The target is a DUF397 domain-containing protein from Actinomycetes.

Target sequence: MRENVEFECGRSGEWRVSSFCQPGSCVEVKITPAGVLVRDSKVDAGPVLVFTDEEWIVFIAGVRAGEFDIG

Starting nanobody, numbered sequentially along the chain: QVQLVESGGGSVQAGGSLRLSCAASGTISSDYLVGWFRQAPGKEREGVAALLESVGLTYYADSVKGRFTVSLDNAKNTVYLQMNSLKPEDTALYYCAATNSRFFDPTDESSYDYWGQGTQVTVSA

Here is the predicted structure of the unmutated complex.
Amino acid sequence: MRENVEFECGRSGEWRVSSFCQPGSCVEVKITPAGVLVRDSKVDAGPVLVFTDEEWIVFIAGVRAGEFDIG
Amino acid sequence: QVQLVESGGGSVQAGGSLRLSCAASGTISSDYLVGWFRQAPGKEREGVAALLESVGLTYYADSVKGRFTVSLDNAKNTVYLQMNSLKPEDTALYYCAATNSRFFDPTDESSYDYWGQGTQVTVSA
Repeated sequence: MRENVEFECGRSGEWRVSSFCQPGSCVEVKITPAGVLVRDSKVDAGPVLVFTDEEWIVFIAGVRAGEFDIG
Repeated sequence: QVQLVESGGGSVQAGGSLRLSCAASGTISSDYLVGWFRQAPGKEREGVAALLESVGLTYYADSVKGRFTVSLDNAKNTVYLQMNSLKPEDTALYYCAATNSRFFDPTDESSYDYWGQGTQVTVSA
């Protein structure tokens, strides 16, 4: 898994997608010092959700624990 | 609530510059999504630029990229639109808009809760 590399690359405030994602159909994430943005990769300037660092940290902990696994 | 009042519109020749100001009565912080819309005669209102400064989110319509810059001065509670290299096609009534929602589409006017009454920009050939 290359999850740690993705977080290091995302600290500069760029929109990023998972290296596992198929082109054109991804969750895009922008990590900034003041918060985390999430949007759909299929739309250049579409709807955006904004989360605090604390909300995102807890969400990622749940992801790592398998709480959101499909299946 | 937040009230917005635009100023700085006027007439200018093509190639010129104008800076629009949008004074807010009430708190607009770097956590607000702020934006500019415009409506030319006989056309629908369209999004021009948007900024959520706290997270570095910007949007510019393709027709204005590289020419317009949106900014926010927290200390003055004022949103700006710097318009350079103006073209006759930029002639429109320009509106300032804002929201503190954490879910929005920066191009969709329905995402914005607070609106000014507009300032006219006229660009002559």

All structures and outcomes described here are computed predictions, and none has been tested by experiment.

## Variant 1: D105T

D105T improves predicted binding relative to the parent, meaning the best design so far, here the starting nanobody. With aspartate at this CDR3 position, the binder has no reliable placement on the target. With threonine it settles, and T105 rests against G46 in a target loop. A small neutral side chain is probably easier to hold there than a carboxylate, which is costly to strip of water. This variant becomes the parent.

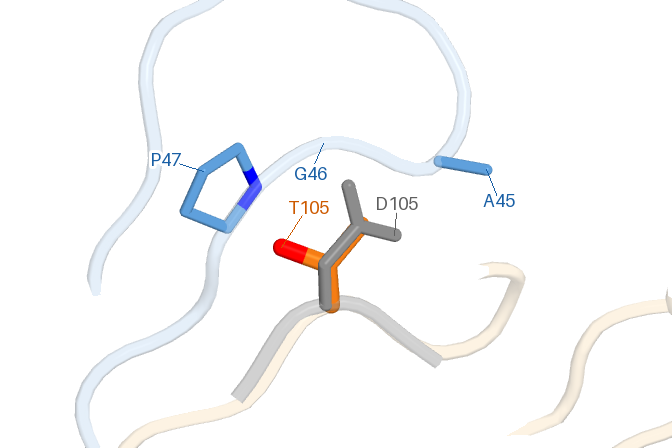
D105T near target A45, G46 and P47, with the old side chain gray, the new one orange and target residues blue. In every panel, a dashed line is a polar contact in that particular model; the text follows the consensus of the predictions, so the two can differ.

## Variant 2: F103I

Set against the parent, F103I is predicted to underperform. In CDR3, F103 lies against target P47 and L49, whereas the isoleucine variant has no dependable binding position. Both side chains are nonpolar, so the difference is probably shape: a flat ring can cover proline and leucine in a way that a branched chain cannot. F103 stays.

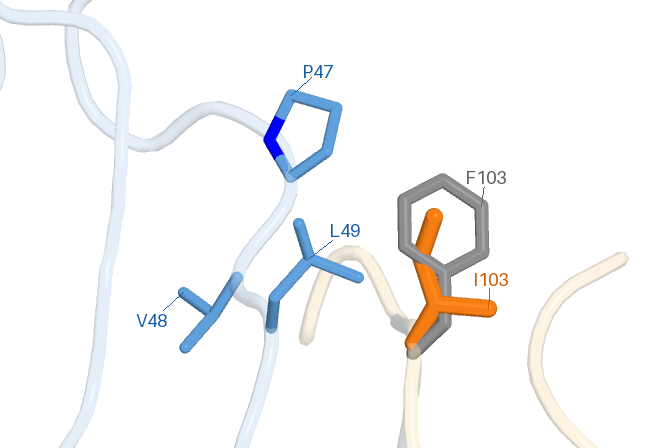
F103I beside target P47, V48 and L49.

## Variant 3: R102V

The R102V variant is expected to bind much less strongly. R102, in CDR3, leans on V50 in a target strand and forms a main-chain hydrogen bond with it. With valine, the complex becomes uncertain. Valine can make the same backbone bond in principle, so its short, branched side chain may simply fit this spot poorly. R102 is retained.

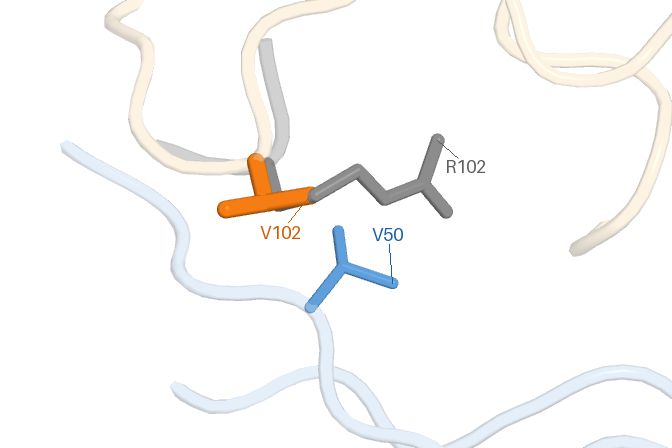
R102V beside target V50.

## Variant 4: Y59L

The takeaway for Y59L is that predicted binding deteriorates. The CDR2 residue Y59 touches A45 in a target loop, and the leucine variant cannot be placed with confidence. Leucine may lack the reach or broad face needed to meet so small a side chain. The parent keeps Y59.

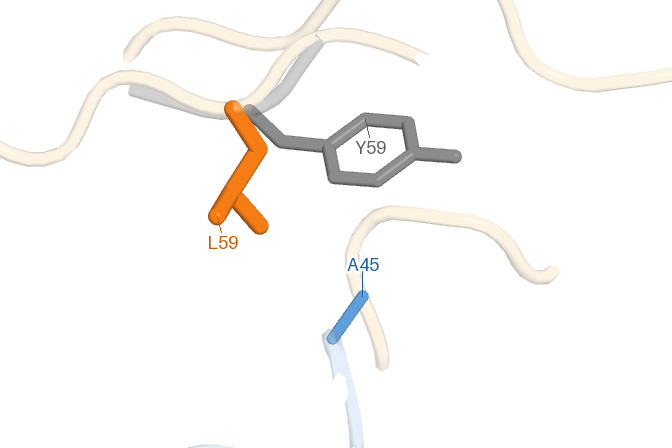
Y59L near target A45, with the variant laid onto the parent's pose.

## Variant 5: V55F

V55F makes predicted binding stronger. Valine at this CDR2 position meets target A34 and L37; phenylalanine keeps these contacts and extends to target G35 and V50. The larger ring plausibly buries more of this nonpolar patch, where alanine and glycine leave room for bulk. The new parent carries D105T/V55F.

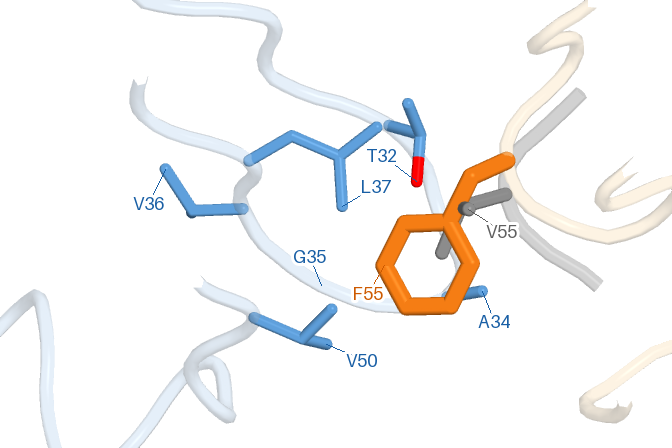
V55F among target T32, A34, G35, V36, L37 and V50.

## Variant 6: G56D

In the G56D variant, modelled recognition of the target is about the same. G56, in CDR2, only grazes target K30. D56 hydrogen-bonds to that lysine through its backbone, as does the neighbouring binder residue F55. No salt bridge appears despite the opposite charges, and the added bonds may do little more than replace bonds to water. The substitution is not carried forward.

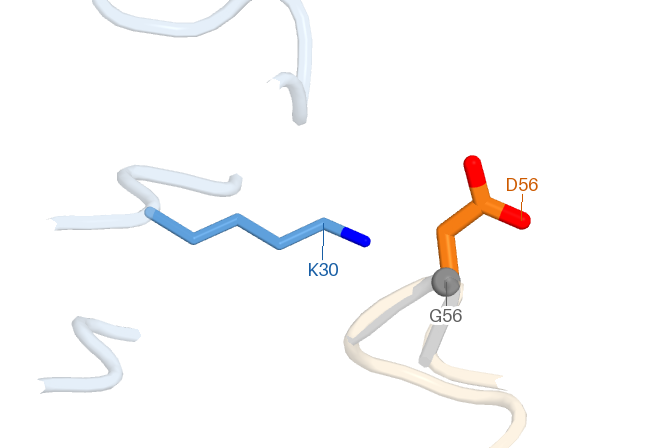
G56D beside target K30.

## Variant 7: L52P/F55H

What L52P/F55H does to predicted binding is reduce it sharply. In the parent's CDR2, L52 brushes target L37, while F55 covers target A34, G35, L37 and V50. The variant has no settled pose. Proline could distort the loop, and histidine brings polarity to a nonpolar patch, but the two effects cannot be separated. Both substitutions are dropped.

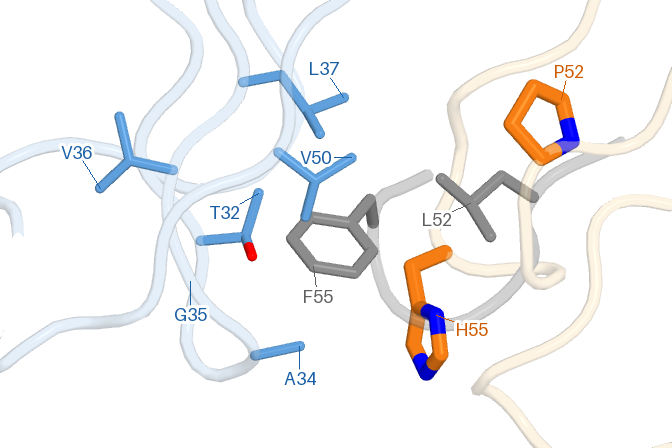
L52P/F55H near target T32, A34, G35, V36, L37 and V50, with the variant laid onto the parent's pose.

## Variant 8: R102H

R102H matches the parent in predicted binding. Histidine preserves both the main-chain hydrogen bond and the packing with target V50, and binder F55 gains a contact with target V36. Arginine's full positive charge therefore seems dispensable. Unlike valine, both arginine and histidine extend beyond an unbranched beta carbon, which may be what this position needs. With no clear gain, R102 stays.

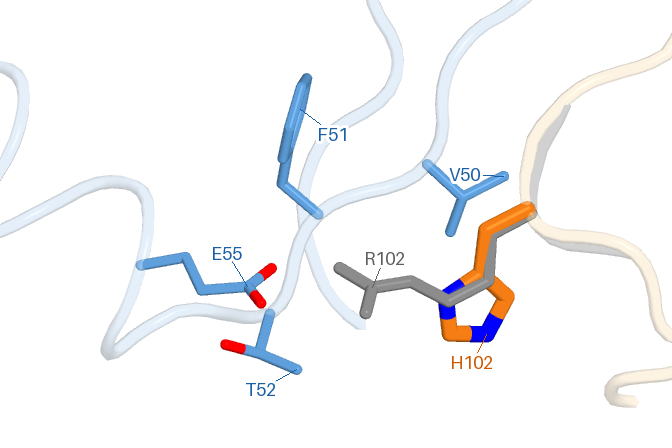
R102H near target V50, F51, T52 and E55.

## Variant 9: P106Y

The P106Y variant is expected to bind less strongly. P106, in CDR3, skims target A45 and G46. Tyrosine makes firmer contact with A45, and binder L57 now reaches target K30, but binder T105 loses its contact with target G46. Exchanging a rigid proline for a bulky ring may shift the loop at a cost that outweighs the gains. P106 is kept.

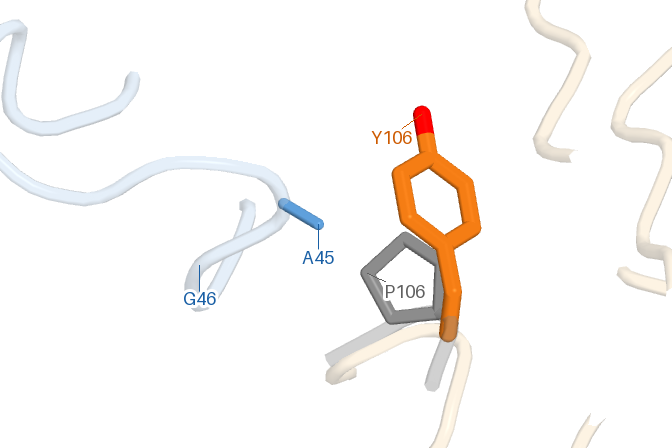
P106Y beside target A45 and G46.

## Variant 10: F55Y

For F55Y, the takeaway is that predicted binding holds steady. Tyrosine covers target A34, G35, L37 and V50 just as phenylalanine does. The shared ring appears to do the work, while the hydroxyl is accommodated without finding a hydrogen-bond partner on the target. The parent keeps F55.

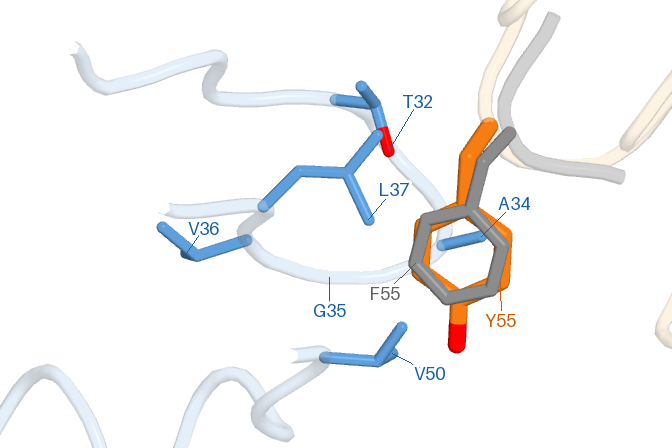
F55Y among target T32, A34, G35, V36, L37 and V50.

## Variant 11: T105M

T105M makes predicted binding weaker. Methionine keeps threonine's contact with target G46 and also reaches target P47, so the contacts alone do not explain the decline. One possibility is that immobilizing a long, flexible side chain costs more than the extra packing returns. T105 remains.

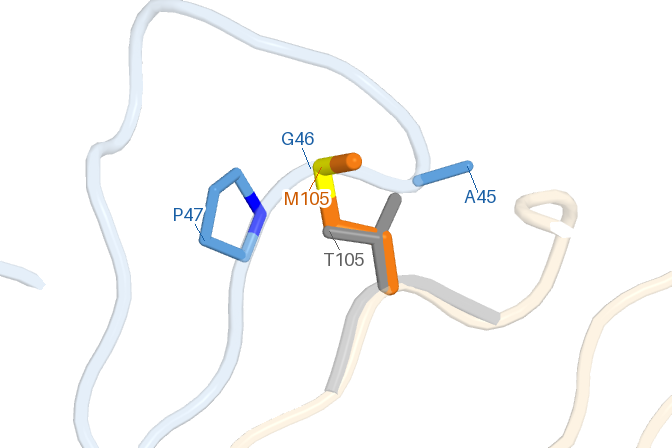
T105M near target A45, G46 and P47.

## Variant 12: F104H

In the F104H variant, modelled recognition of the target is far poorer. F104, in CDR3, forms a main-chain hydrogen bond with target V48 and sets its ring against V48 and V50. With histidine, no convincing complex emerges. Its smaller, polar ring is probably a poor partner for valines, which offer its nitrogens nothing to bond with. F104 stays.

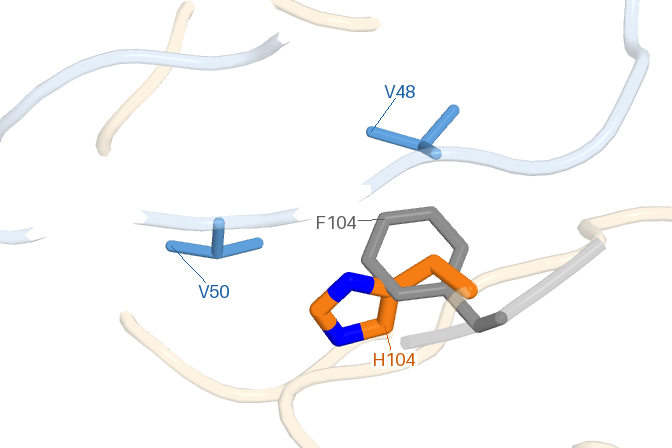
F104H near target V48 and V50, with the variant laid onto the parent's pose.

## Variant 13: L57I

The effect of L57I on predicted binding is to reduce it. In CDR2, L57 contacts target L37 and V48. Isoleucine keeps L37 and gains target W15 but lets go of V48, while the backbone of binder F55 picks up a hydrogen bond to target K30. Moving the branch point closer to the backbone seems to redirect the side chain, and the lost V48 contact may matter more than the additions. L57 is retained.

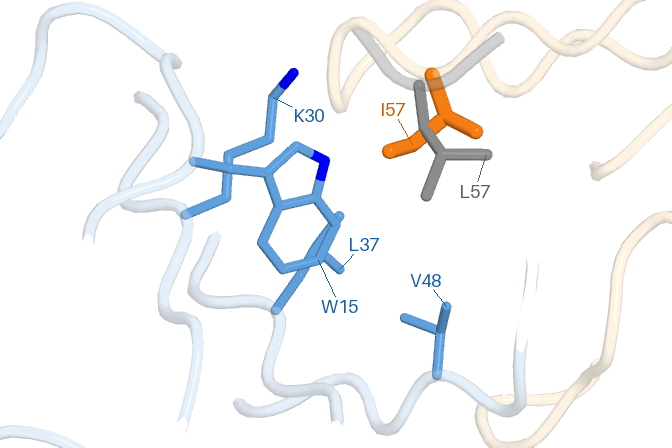
L57I among target W15, K30, L37 and V48.

## Variant 14: L57T/F104R

L57T/F104R falls far short of the parent in predicted binding. Binder L57 and F104 both bear on target V48, with L57 also meeting target L37 and F104 meeting target V50. Once both are replaced, the binder's position is undetermined. A small polar residue and a charged one probably both suit this hydrophobic surface badly, though their shares of the loss are unknown. Neither is kept.

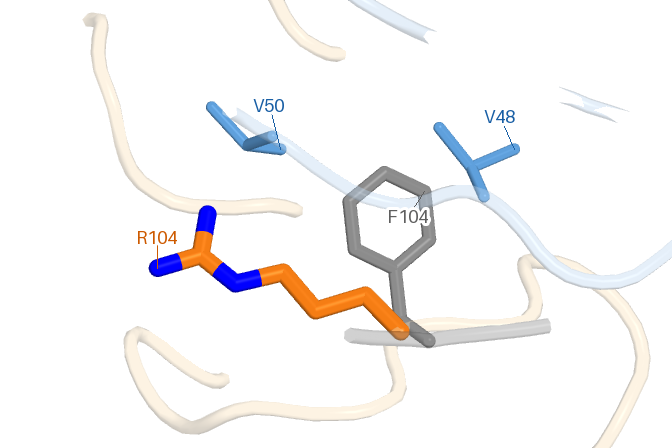
F104R near target V48 and V50, with the variant laid onto the parent's pose.

## Variant 15: F104L

The F104L variant is expected to bind much less strongly. Leucine preserves the main-chain hydrogen bond with target V48 but loses the ring's packing against target V48 and V50. Evidently neither that bond nor nonpolar character is enough; the size and flat shape of phenylalanine seem to matter. F104 remains.

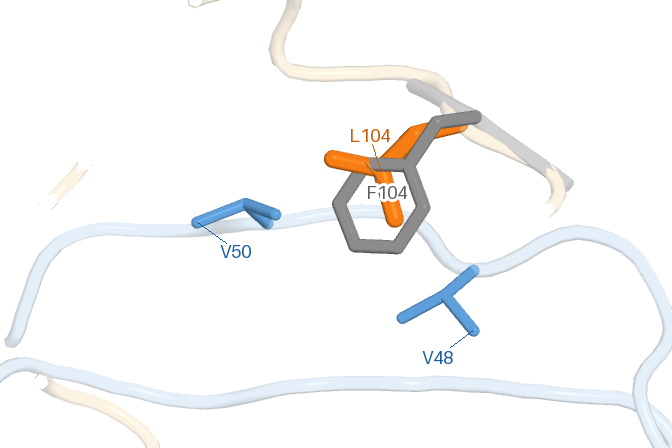
F104L near target V48 and V50, with the parent binder laid onto the variant's pose.

## Variant 16: F103Y

With F103Y, predicted binding holds steady. Tyrosine lies against target P47 and L49 as phenylalanine does. Together with the isoleucine result, this suggests that the position needs an aromatic face and has room for a hydroxyl at its tip. The parent is unchanged.

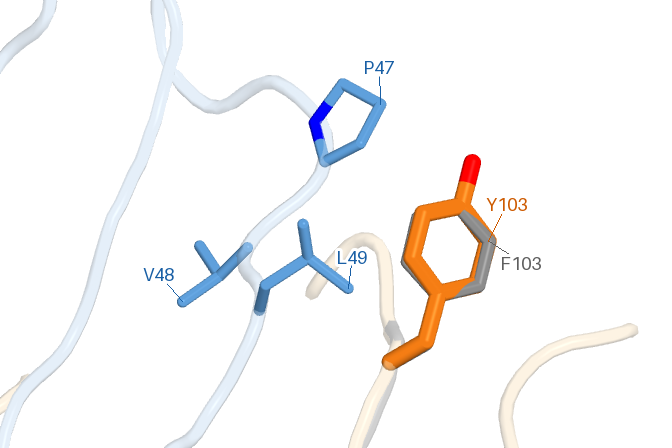
F103Y beside target P47, V48 and L49.

## Variant 17: G56A/L57Y

G56A/L57Y makes predicted binding stronger. In CDR2, A56 turns glycine's glancing contact with target K30 into a backbone hydrogen bond. Y57 keeps leucine's contacts with target L37 and V48 and adds target W15, and binder P106 settles against target A45. Tyrosine thus spans a patch that leucine and isoleucine each cover only in part, while alanine may steady the loop. Neither substitution is tried alone, so the credit belongs to the pair. Both join D105T/V55F in the new parent.

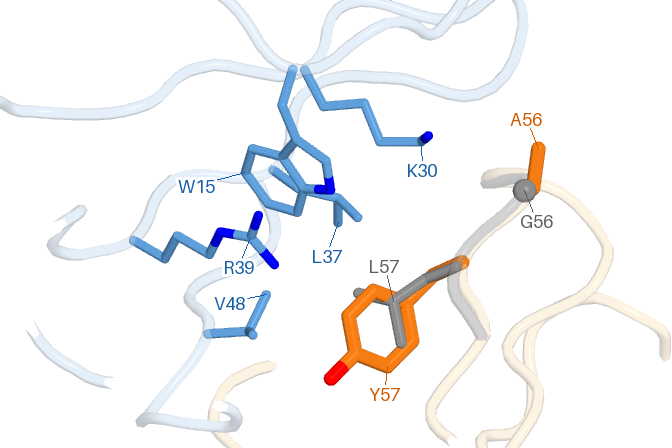
G56A/L57Y among target W15, K30, L37, R39 and V48.

## Variant 18: F104Y

In the F104Y variant, modelled recognition of the target is far poorer. Tyrosine keeps the main-chain hydrogen bond and packing with target V48 but loses contact with target V50. The hydroxyl probably cannot be accommodated in this nonpolar site and displaces the ring. An exchange tolerated at binder positions 55 and 103 is costly here, and F104 stays.

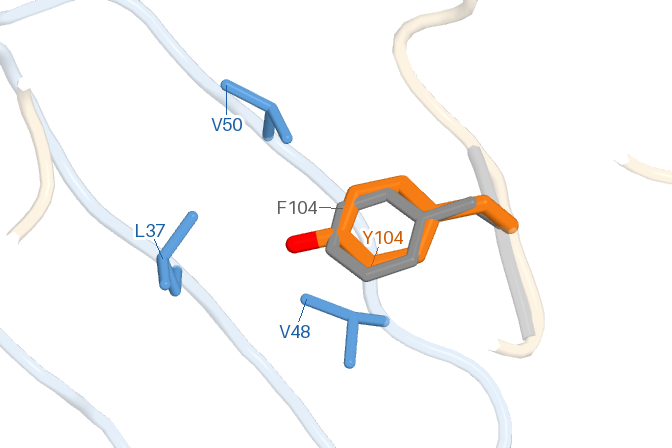
F104Y among target L37, V48 and V50.

## Variant 19: D31S

What D31S does to predicted binding is essentially nothing. Neither aspartate nor serine at this CDR1 position makes lasting contact with the target, so removing the charge presumably has little to act on. D31 is kept.

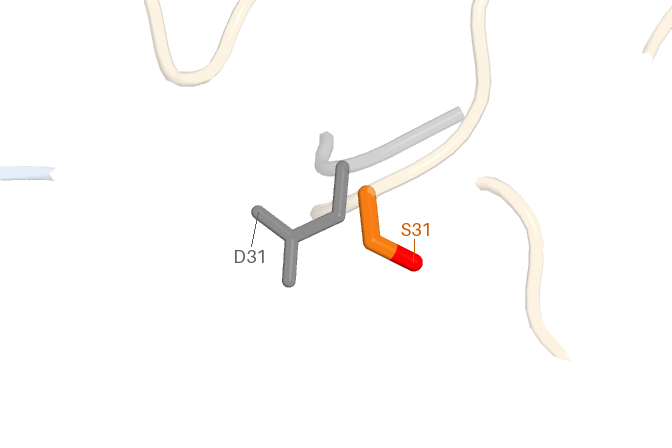
D31S, with no target residue close enough to be drawn.

## The resulting design

The best design is variant 17, carrying V55F/G56A/L57Y/D105T. It is predicted to bind far better than the starting nanobody, although its interface is modelled with only moderate confidence.

Final sequence: QVQLVESGGGSVQAGGSLRLSCAASGTISSDYLVGWFRQAPGKEREGVAALLESFAYTYYADSVKGRFTVSLDNAKNTVYLQMNSLKPEDTALYYCAATNSRFFTPTDESSYDYWGQGTQVTVSA

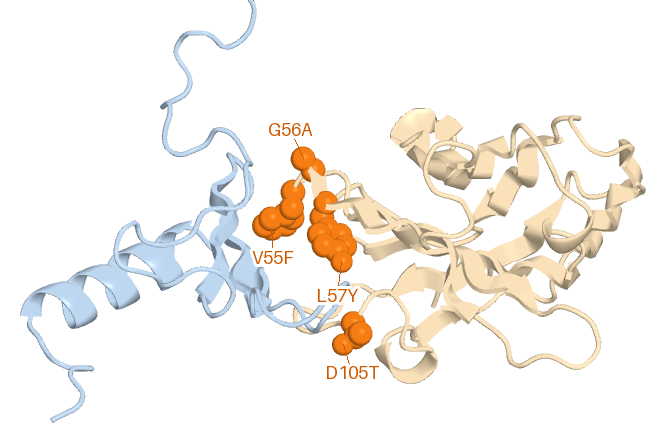
The final complex, with the target pale blue, the binder pale orange and the side chains that differ from the start as orange spheres.

## What the target favors

The predictions favor a binder that pairs its backbone with the target and covers the adjoining nonpolar surface with aromatic rings. In CDR3, R102 and F104 make main-chain hydrogen bonds with target V50 and V48, respectively. Position 104 is the most demanding of those explored: phenylalanine lies against both valines, and histidine, leucine and tyrosine all fare far worse. Position 103 favors phenylalanine or tyrosine over isoleucine against target P47 and L49. Position 102 accepts arginine or histidine, but not valine.

In CDR2, the predictions favor phenylalanine or tyrosine at 55, where the final design covers target T32, A34, G35, L37 and V50. They also favor A56 and Y57 together, bonding to target K30 and spanning target W15, L37 and V48. Near the target's A45–G46 loop, binder Y59 and P106 are worth keeping. So is the small, neutral threonine at 105, although it makes no steady target contact in the final model.

The changes to avoid are replacing the interface rings with aliphatic side chains, bringing polar groups against target V48 and V50, and adding bulk at binder positions 105 or 106. An extra contact or hydrogen bond does not by itself improve predicted binding; the favored changes on an established interface extend its coverage while preserving the packing already there.